The target is bacterial phosphopantetheine adenylyltransferase: MKRVLYPGTFDPITLGHVDVISKAARLFDEVVVGVAAQTPKETLFELEERMELVERTLKHFSFSNAIALPYTGLTVDFAKELNCCAIIRGLRAVSDFETEFQLALMNRRLKPEIETLFLMPEDNHIYLSSSLVKEISRLGGEISAFVPTVVMEALKQKIGKRNSNPVAISRPR

The starting design is a 72-residue minibinder: EERVMSIKEIVEFVKEAIKRFPEIRKRGREEGVDSSFDLIIIIKGDKVYIIIIDKDGGKITIIIYEVEIKEE

Predicted starting complex, target first:
């Protein structure tokens, strides 16, 4: 049994994330989509919302060997707790690889038995990020090509709900 | 395909490989050729495996680099 951990904030999950999950699900016996409970910056969706969006996405795409679990603390500790053999990370066209690679080397030093694999999304999704999707949605742009339908609906509700309040704030990222 | 590379060299190699992806897909669409590019990176122990899968029309090229990390 080869289980892997795909960690992230998923605020929200995008089709780029789905591509990586799909590749991991074909390569390994089980994929745990680890939803980070705490992040260094404010999220648009609360943990429970992010969990629901991931879960509904996994069901929609029929990833029968993928589940969502929330976690706190170090990702490598959670991977060890679950007896995962590896942590999966996405490769994006933007230049965050250096940071991701350095973090993976640190994780290796902390738990050498946990490997790290970087997987690319499909070509039309390699530029996606949750931040980009949120920005396009906030500006009224069309996002159906970038996110699962459940996420598109959730973004409309969350952004419409916030726009109807007297205090509209920009999101950091 | 064995090499010893610094962390900086590995990062630059991967960043350059990622930059090729949009150009390969743009050319494929314009010429009607089924083109794709995939990159898998595996960090295991003190080694990094960089796997490049390049499909250009009917030709599939797979290149595997086994890189030993030069610490410090």
């Amino acid at each position: 049994m080869k289980r892997v951990l795909y960690p992230g904030t998923f605020d929200p999950i995008t089709l780029g994330h789905v591509d990586v999950i799909s590749k991991a699900a074909r390569l390994f016996d089980e994929v745990v989509v680890g939803v980070a409970a705490q992040t260094p910056k404010e999220t648009l969706f609360e943990l429970e919302e992010r969990m629901e969006l991931v879960e509904r996405t996994l069901k929609h795409f029929s990833f029968s060997n993928a589940i969502a679990l929330p976690y706190t603390g170090l990702t490598v500790d959670f991977a060890k707790e679950l007896n995962c053999c590896a942590i999966i990370r996405g490769l994006r066209a933007v230049s965050d690889f250096e940071t991701e690679f350095q973090l993976a080397l640190m994780n290796r030093r902390l738990k050498p038995e946990i490997e790290t694999l970087f997987l690319m999304p499909e070509d039309n999704h390699i530029y996606l990020s949750s931040s980009l999707v949120k920005e396009i949605s906030r500006l009224g742009g069309e996002i159906s090509a970038f996110v699962p339908t459940v996420v598109m609906e959730a973004l409309k509700q969350k952004i419409g709900k916030r726009n109807s309040n007297p205090v509209a704030i920009s999101r950091p990222r | 395909e064995e090499r010893v590379m610094s962390i900086k060299e590995i990062v630059e190699f991967v960043k350059e490989a990622i930059k090729r992806f949009p150009e390969i897909r743009k050319r494929g669409r314009e010429e009607g050729v089924d083109s794709s590019f995939d990159l898998i990176i595996i960090i295991k122990g003190d080694k990094v495996y960089i796997i490049i899968i390049d499909k250009d029309g009917g030709k599939i090229t797979i290149i595997i680099y086994e890189v030993e990390i030069k610490e410090e």

The binder's second strand pairs with a target strand, making backbone hydrogen bonds from I41 to target F118 and from I43 to target T116. Its first helix lies against target F97, E98, F101 and L105 and extends toward target D123 and Y127. Salt bridges to target K23, R108 and E115 border this largely hydrophobic site. All structures and outcomes here are computed predictions, not measurements.

## K15S/P22F/K44N

In the binder's first helix, K15 has no steady target contact and P22 rests on target Y127. Strand residue K44 forms a salt bridge with target E115. This variant is predicted to perform worse than the starting design, which is kept. S15 grazes target V94, F22 reaches target I126 as well as Y127, and N44 hydrogen-bonds to E115. Losing the charge pair may outweigh the added packing, though this variant cannot separate the edits.

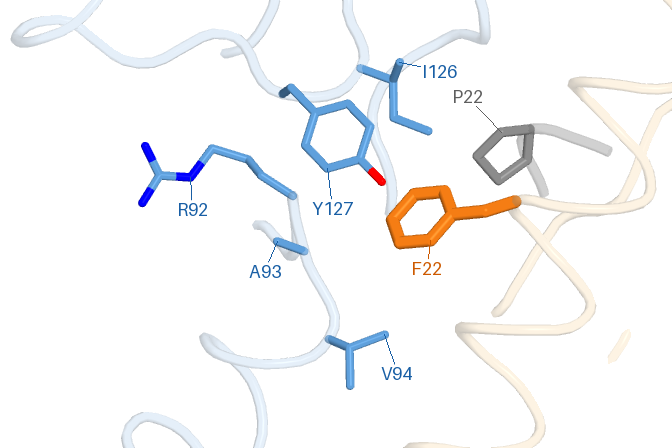
P22F near target V94, I126 and Y127, with the old side chain gray, the new one orange and target residues blue. Each close-up shows one of several predicted models, with close polar atoms joined by dashes; the text counts only contacts that most of the models share.

## I10V/R25T/L39K

Binder I10 and R25, both helical, touch target F101 and D123 respectively, while strand residue L39 lies against target L91 and M120. Owing to these edits, the modelled complex weakens sharply. No reliable binding pose emerges. A lysine forced between hydrophobic side chains is a plausible cause, but the two helix edits may contribute.

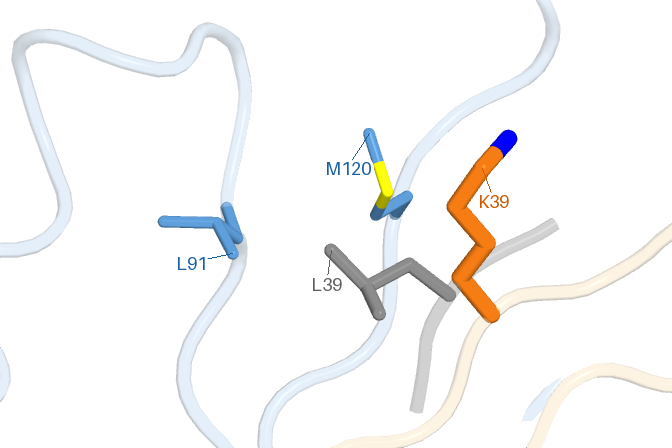
L39K beside target L91 and M120.

## I43L

Binder I43 sits in the paired strand, its side chain against target F101 and T116. As far as predicted binding goes, I43L is beneficial, and it becomes the best design so far. Leucine keeps the backbone bond to T116 and the F101 contact, and adds target A104 and L105. It branches one carbon farther from the backbone than isoleucine, which probably places its methyl groups closer to the target helix.

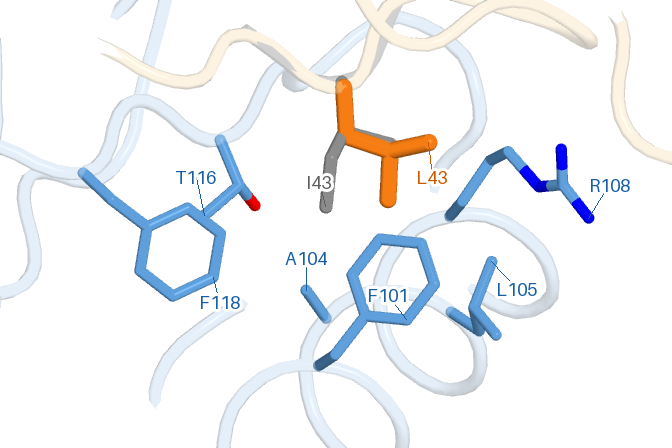
I43L among target F101, A104, L105, R108, T116 and F118.

## V11I

Helix residue V11 of the binder contacts target F97 and E98. V11I likely makes the binder neither tighter nor looser than the best design so far, and is not kept. Isoleucine touches target E98 and F101, apparently trading one aromatic neighbor for another.

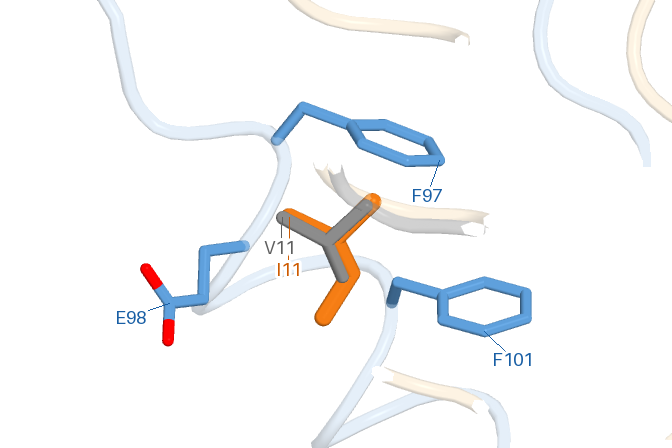
V11I next to target F97, E98 and F101.

## K19R

Binder K19, in the first helix, makes no lasting contact with the target. The K19R variant is predicted to be neither stronger nor weaker, so the best design so far stands. Arginine finds no steady partner either, and keeping the same charge away from the interface would be expected to matter little.

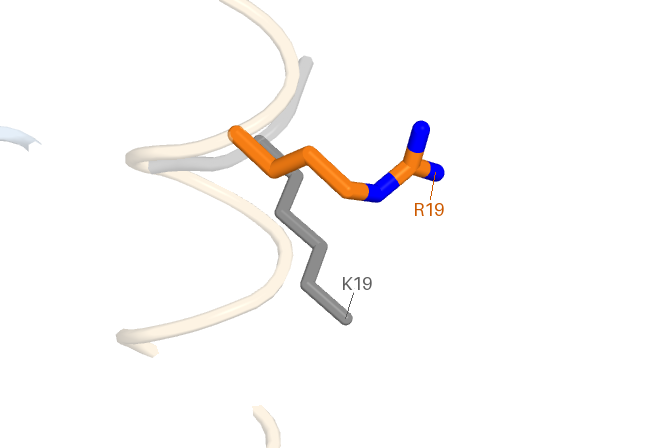
K19R, with no target residue close enough to draw.

## L43N

Binder L43 nestles against target F101, A104 and L105. In the prediction, L43N performs far worse than the best design so far. Asparagine retains the backbone bond to target T116 and adds a hydrogen bond to target R108, but gives up all three hydrophobic contacts. That bond seems a poor exchange for covering the nonpolar patch, even with binder I69 now touching L105.

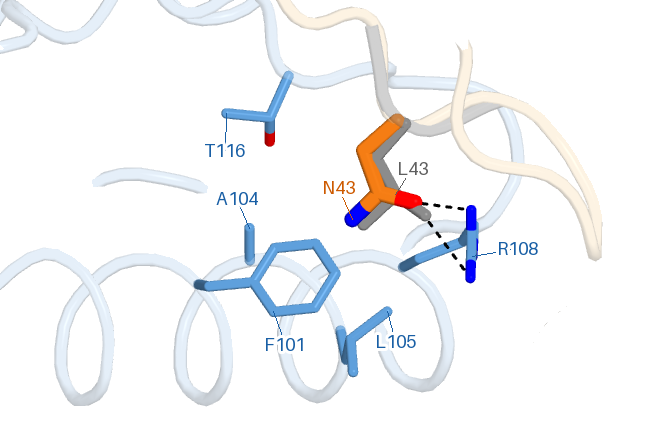
L43N with target F101, A104, L105, R108 and T116.

## D46N

In the best design so far, binder loop residue D46 forms a salt bridge with target R108. With D46N, the modelled complex holds about as well as before, and the edit is left behind. Asparagine hydrogen-bonds to the same arginine, suggesting that a neutral polar partner suffices here.

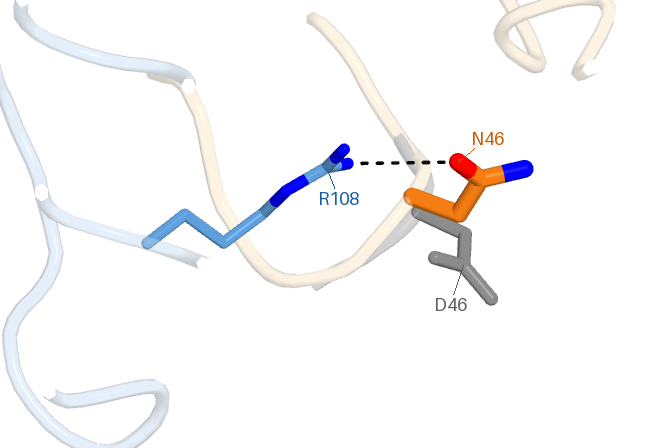
D46N beside target R108.

## V14L/R25M/I41V

On the binder helix, V14 touches target F97 and R25 touches target D123. Strand residue I41 meets target L91, F97 and F118. For predicted binding, the combination is detrimental. L14 shifts to target F101, M25 stays by D123, and V41 loses F97. Binder K15 and I18 pick up F97, while binder L43 loses F101. The larger L14 may disturb the packing around these two rings, but its effect is not isolated.

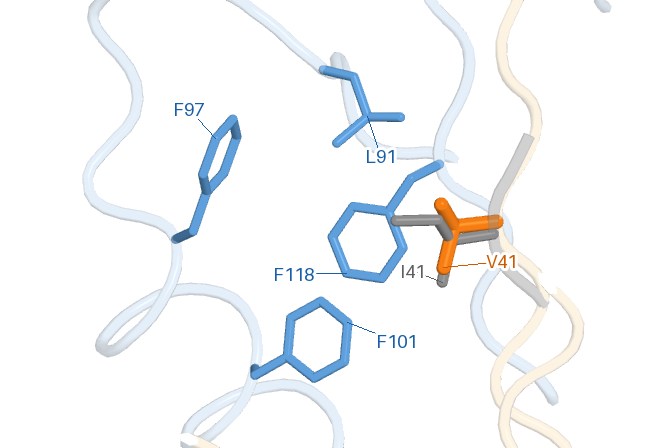
I41V among target L91, F97, F101 and F118.

## F37L

Binder F37, in the second strand, rests on target M120. F37L likely leaves binding about as tight as in the best design so far, and is not adopted. Leucine only brushes M120, binder I41 loses target L91 and F97, and binder P22 gains target D123. The full aromatic contact appears dispensable.

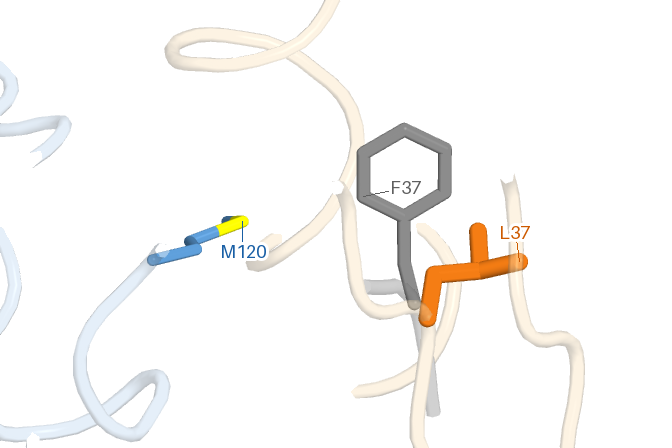
F37L next to target M120.

## V11I/E16K/I41V

Binder V11 touches target F97 and E98, helix residue E16 has no steady partner, and I41 contacts target L91, F97 and F118. The variant is predicted to be neither the stronger nor the weaker binder, and nothing carries forward. I11 adds target F101, K16 stays clear of the target, and V41 keeps only F118, including the backbone bond. Either the smaller side chain at 41 costs little or the other edits offset it.

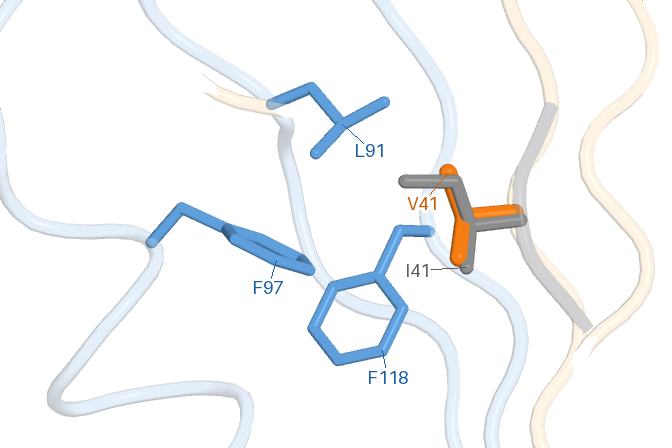
I41V with target L91, F97 and F118.

## V11I/F37Y/I41V

Binder V11 and I41 start from the same contacts around target F97, and binder F37 lies on target M120. This variant is modelled as on par with the best design so far, which stays in place. I11 again adds target F101, Y37 holds M120, and V41 touches F97 and target F118 but not L91. Each edit largely preserves the character of its side chain, which may explain the tolerance.

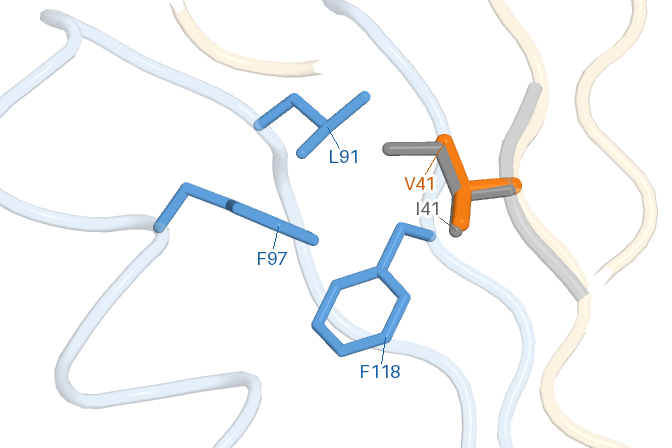
I41V near target L91, F97 and F118.

## I40V/D46E/V48N

Binder I40 lies against target L119, D46 pairs with target R108, and V48, in the third strand, touches target F101. With these edits, the predicted complex weakens greatly. The binder has no dependable pose. V48N is the most suspect chemically, since it puts a polar amide by F101 and may also unsettle the binder's sheet, but the edits are not tested separately.

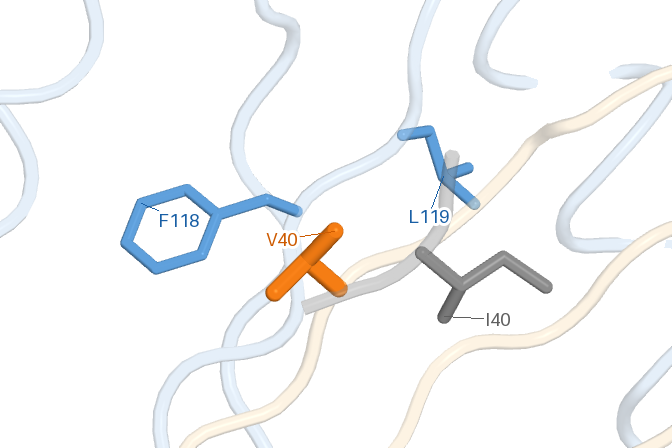
I40V beside target F118 and L119.

## R25L/I41V/L43S

Binder R25 touches target D123, I41 meets target L91, F97 and F118, and L43 covers target F101, A104 and L105. The set is strongly detrimental to predicted binding. L25 remains by D123, and V41 retains only F118. S43 hydrogen-bonds to target R108 and abandons the hydrophobic patch, while binder I69 reaches L105. The resemblance to L43N points to the polar residue at 43 as the likely main cause.

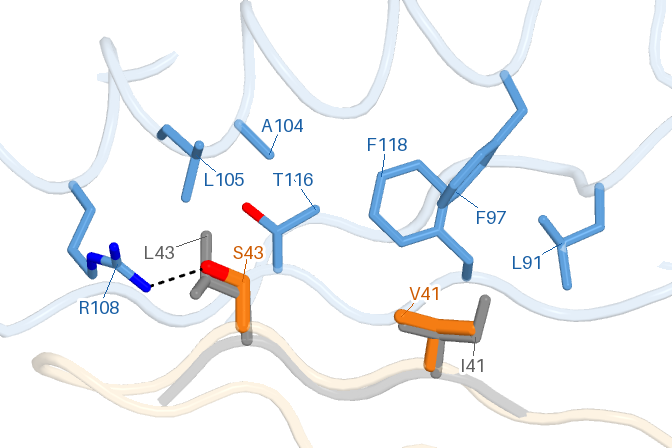
I41V and L43S with target L91, F97, A104, L105, R108, T116 and F118.

## K44N

Binder K44 lies along target E115 and forms a salt bridge with it. K44N alone likely makes a looser binder than the best design so far. Asparagine still touches and hydrogen-bonds to E115, so the loss probably reflects the missing positive charge. This edit may also account for some of the decline with K15S/P22F/K44N.

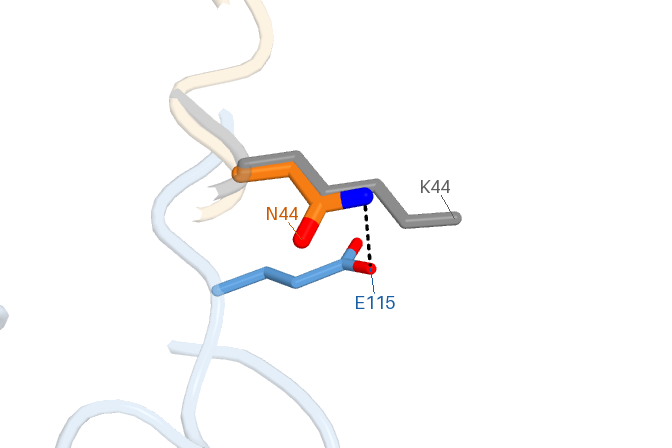
K44N next to target E115.

## I7L/L39I/I40L

Binder I7, early in the helix, touches target F101 and L105. In the strand, L39 contacts target L91 and M120, and I40 contacts target L119. The variant is predicted to be much the weaker binder. All three new residues keep the same partners, and only binder F37 loses its contact, with M120. The contacts do not explain so large a drop, though altered branching could strain the fit.

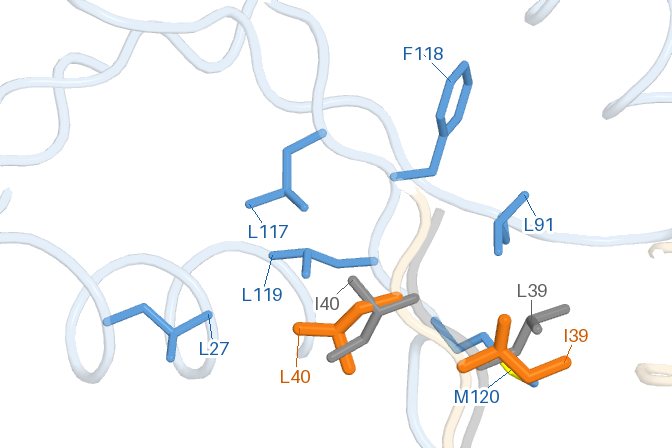
L39I and I40L among target L27, L91, L117, F118, L119 and M120.

## I41K

Binder I41 bonds to the backbone of target F118 and sits among the side chains of L91, F97 and F118. I41K is predicted to perform far worse than the best design so far. No convincing pose remains. Burying a charge in this hydrophobic cluster is probably too costly, whereas valine, smaller but still nonpolar, is tolerated in some combinations.

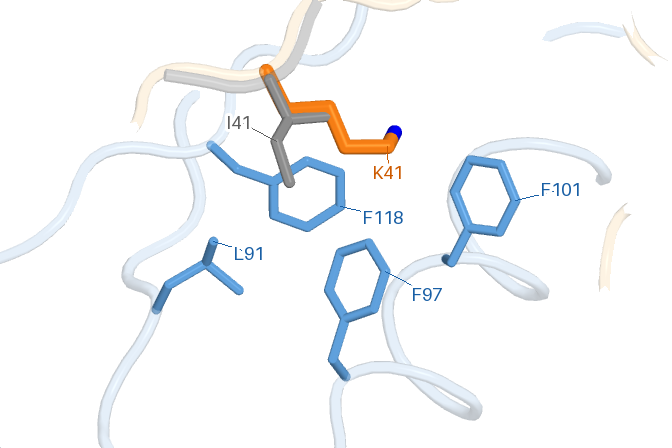
I41K with target L91, F97, F101 and F118.

## K15Q/I41V/G45E

Binder K15 has no steady target contact, I41 touches target L91, F97 and F118, and loop residue G45 hydrogen-bonds through its backbone to target R108. Owing to these edits, the modelled complex strengthens, and all three are carried forward. Q15 lightly touches target S95, F97 and E98, V41 keeps only F118, and E45 preserves the backbone bond. Binder L43 loses target F101. A more negative charge near R108 might help, although no salt bridge from E45 appears. The contacts do not clearly explain the gain, and no single edit can be credited.

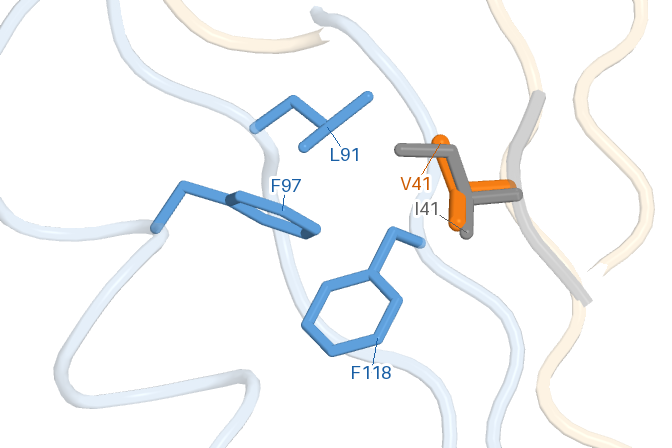
I41V beside target L91, F97 and F118.

## The resulting design

The best design overall carries K15Q/I41V/L43L's parent edit I43L together with G45E, four substitutions in all, and is predicted to bind better than the start, with a confidently modelled interface: EERVMSIKEIVEFVQEAIKRFPEIRKRGREEGVDSSFDLIVILKEDKVYIIIIDKDGGKITIIIYEVEIKEE

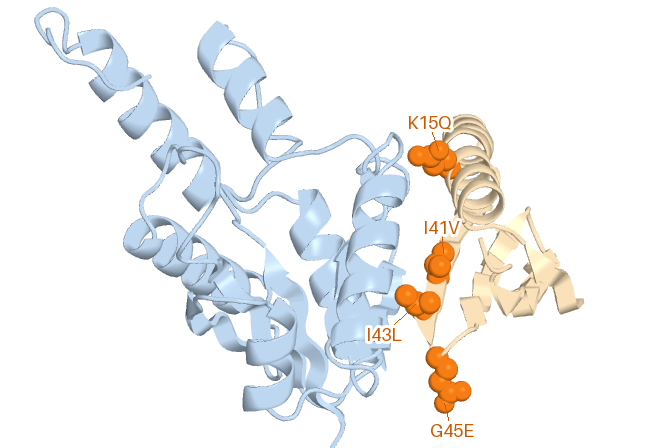
The whole final complex, with the target pale blue, the binder pale orange and side chains that differ from the start as orange spheres.

## What the target wants

The predictions favor a binder strand paired with target T116 and F118 and lined with hydrophobic side chains. Binder position 43 does best with leucine, reaching target A104 and L105, and position 41 accepts isoleucine or valine. Binder L39, I40 and I42 cover target L91, L119 and L117, while I7, I10, V11, V14 and V48 enclose target F97 and F101.

At the edge, the predictions favor lysine at binder 44, opposite target E115. Target R108 is served about equally by aspartate or asparagine at binder 46. There is also latitude for isoleucine at binder 11, arginine at 19 and leucine at 37.

The changes to avoid, by these predictions, are a charge at binder 41 and a polar side chain at 43, even one that gains a hydrogen bond. Polar residues at 39 and 48, and exchanges of leucine and isoleucine at 7, 39 and 40, also call for caution, though that evidence comes only from combined edits.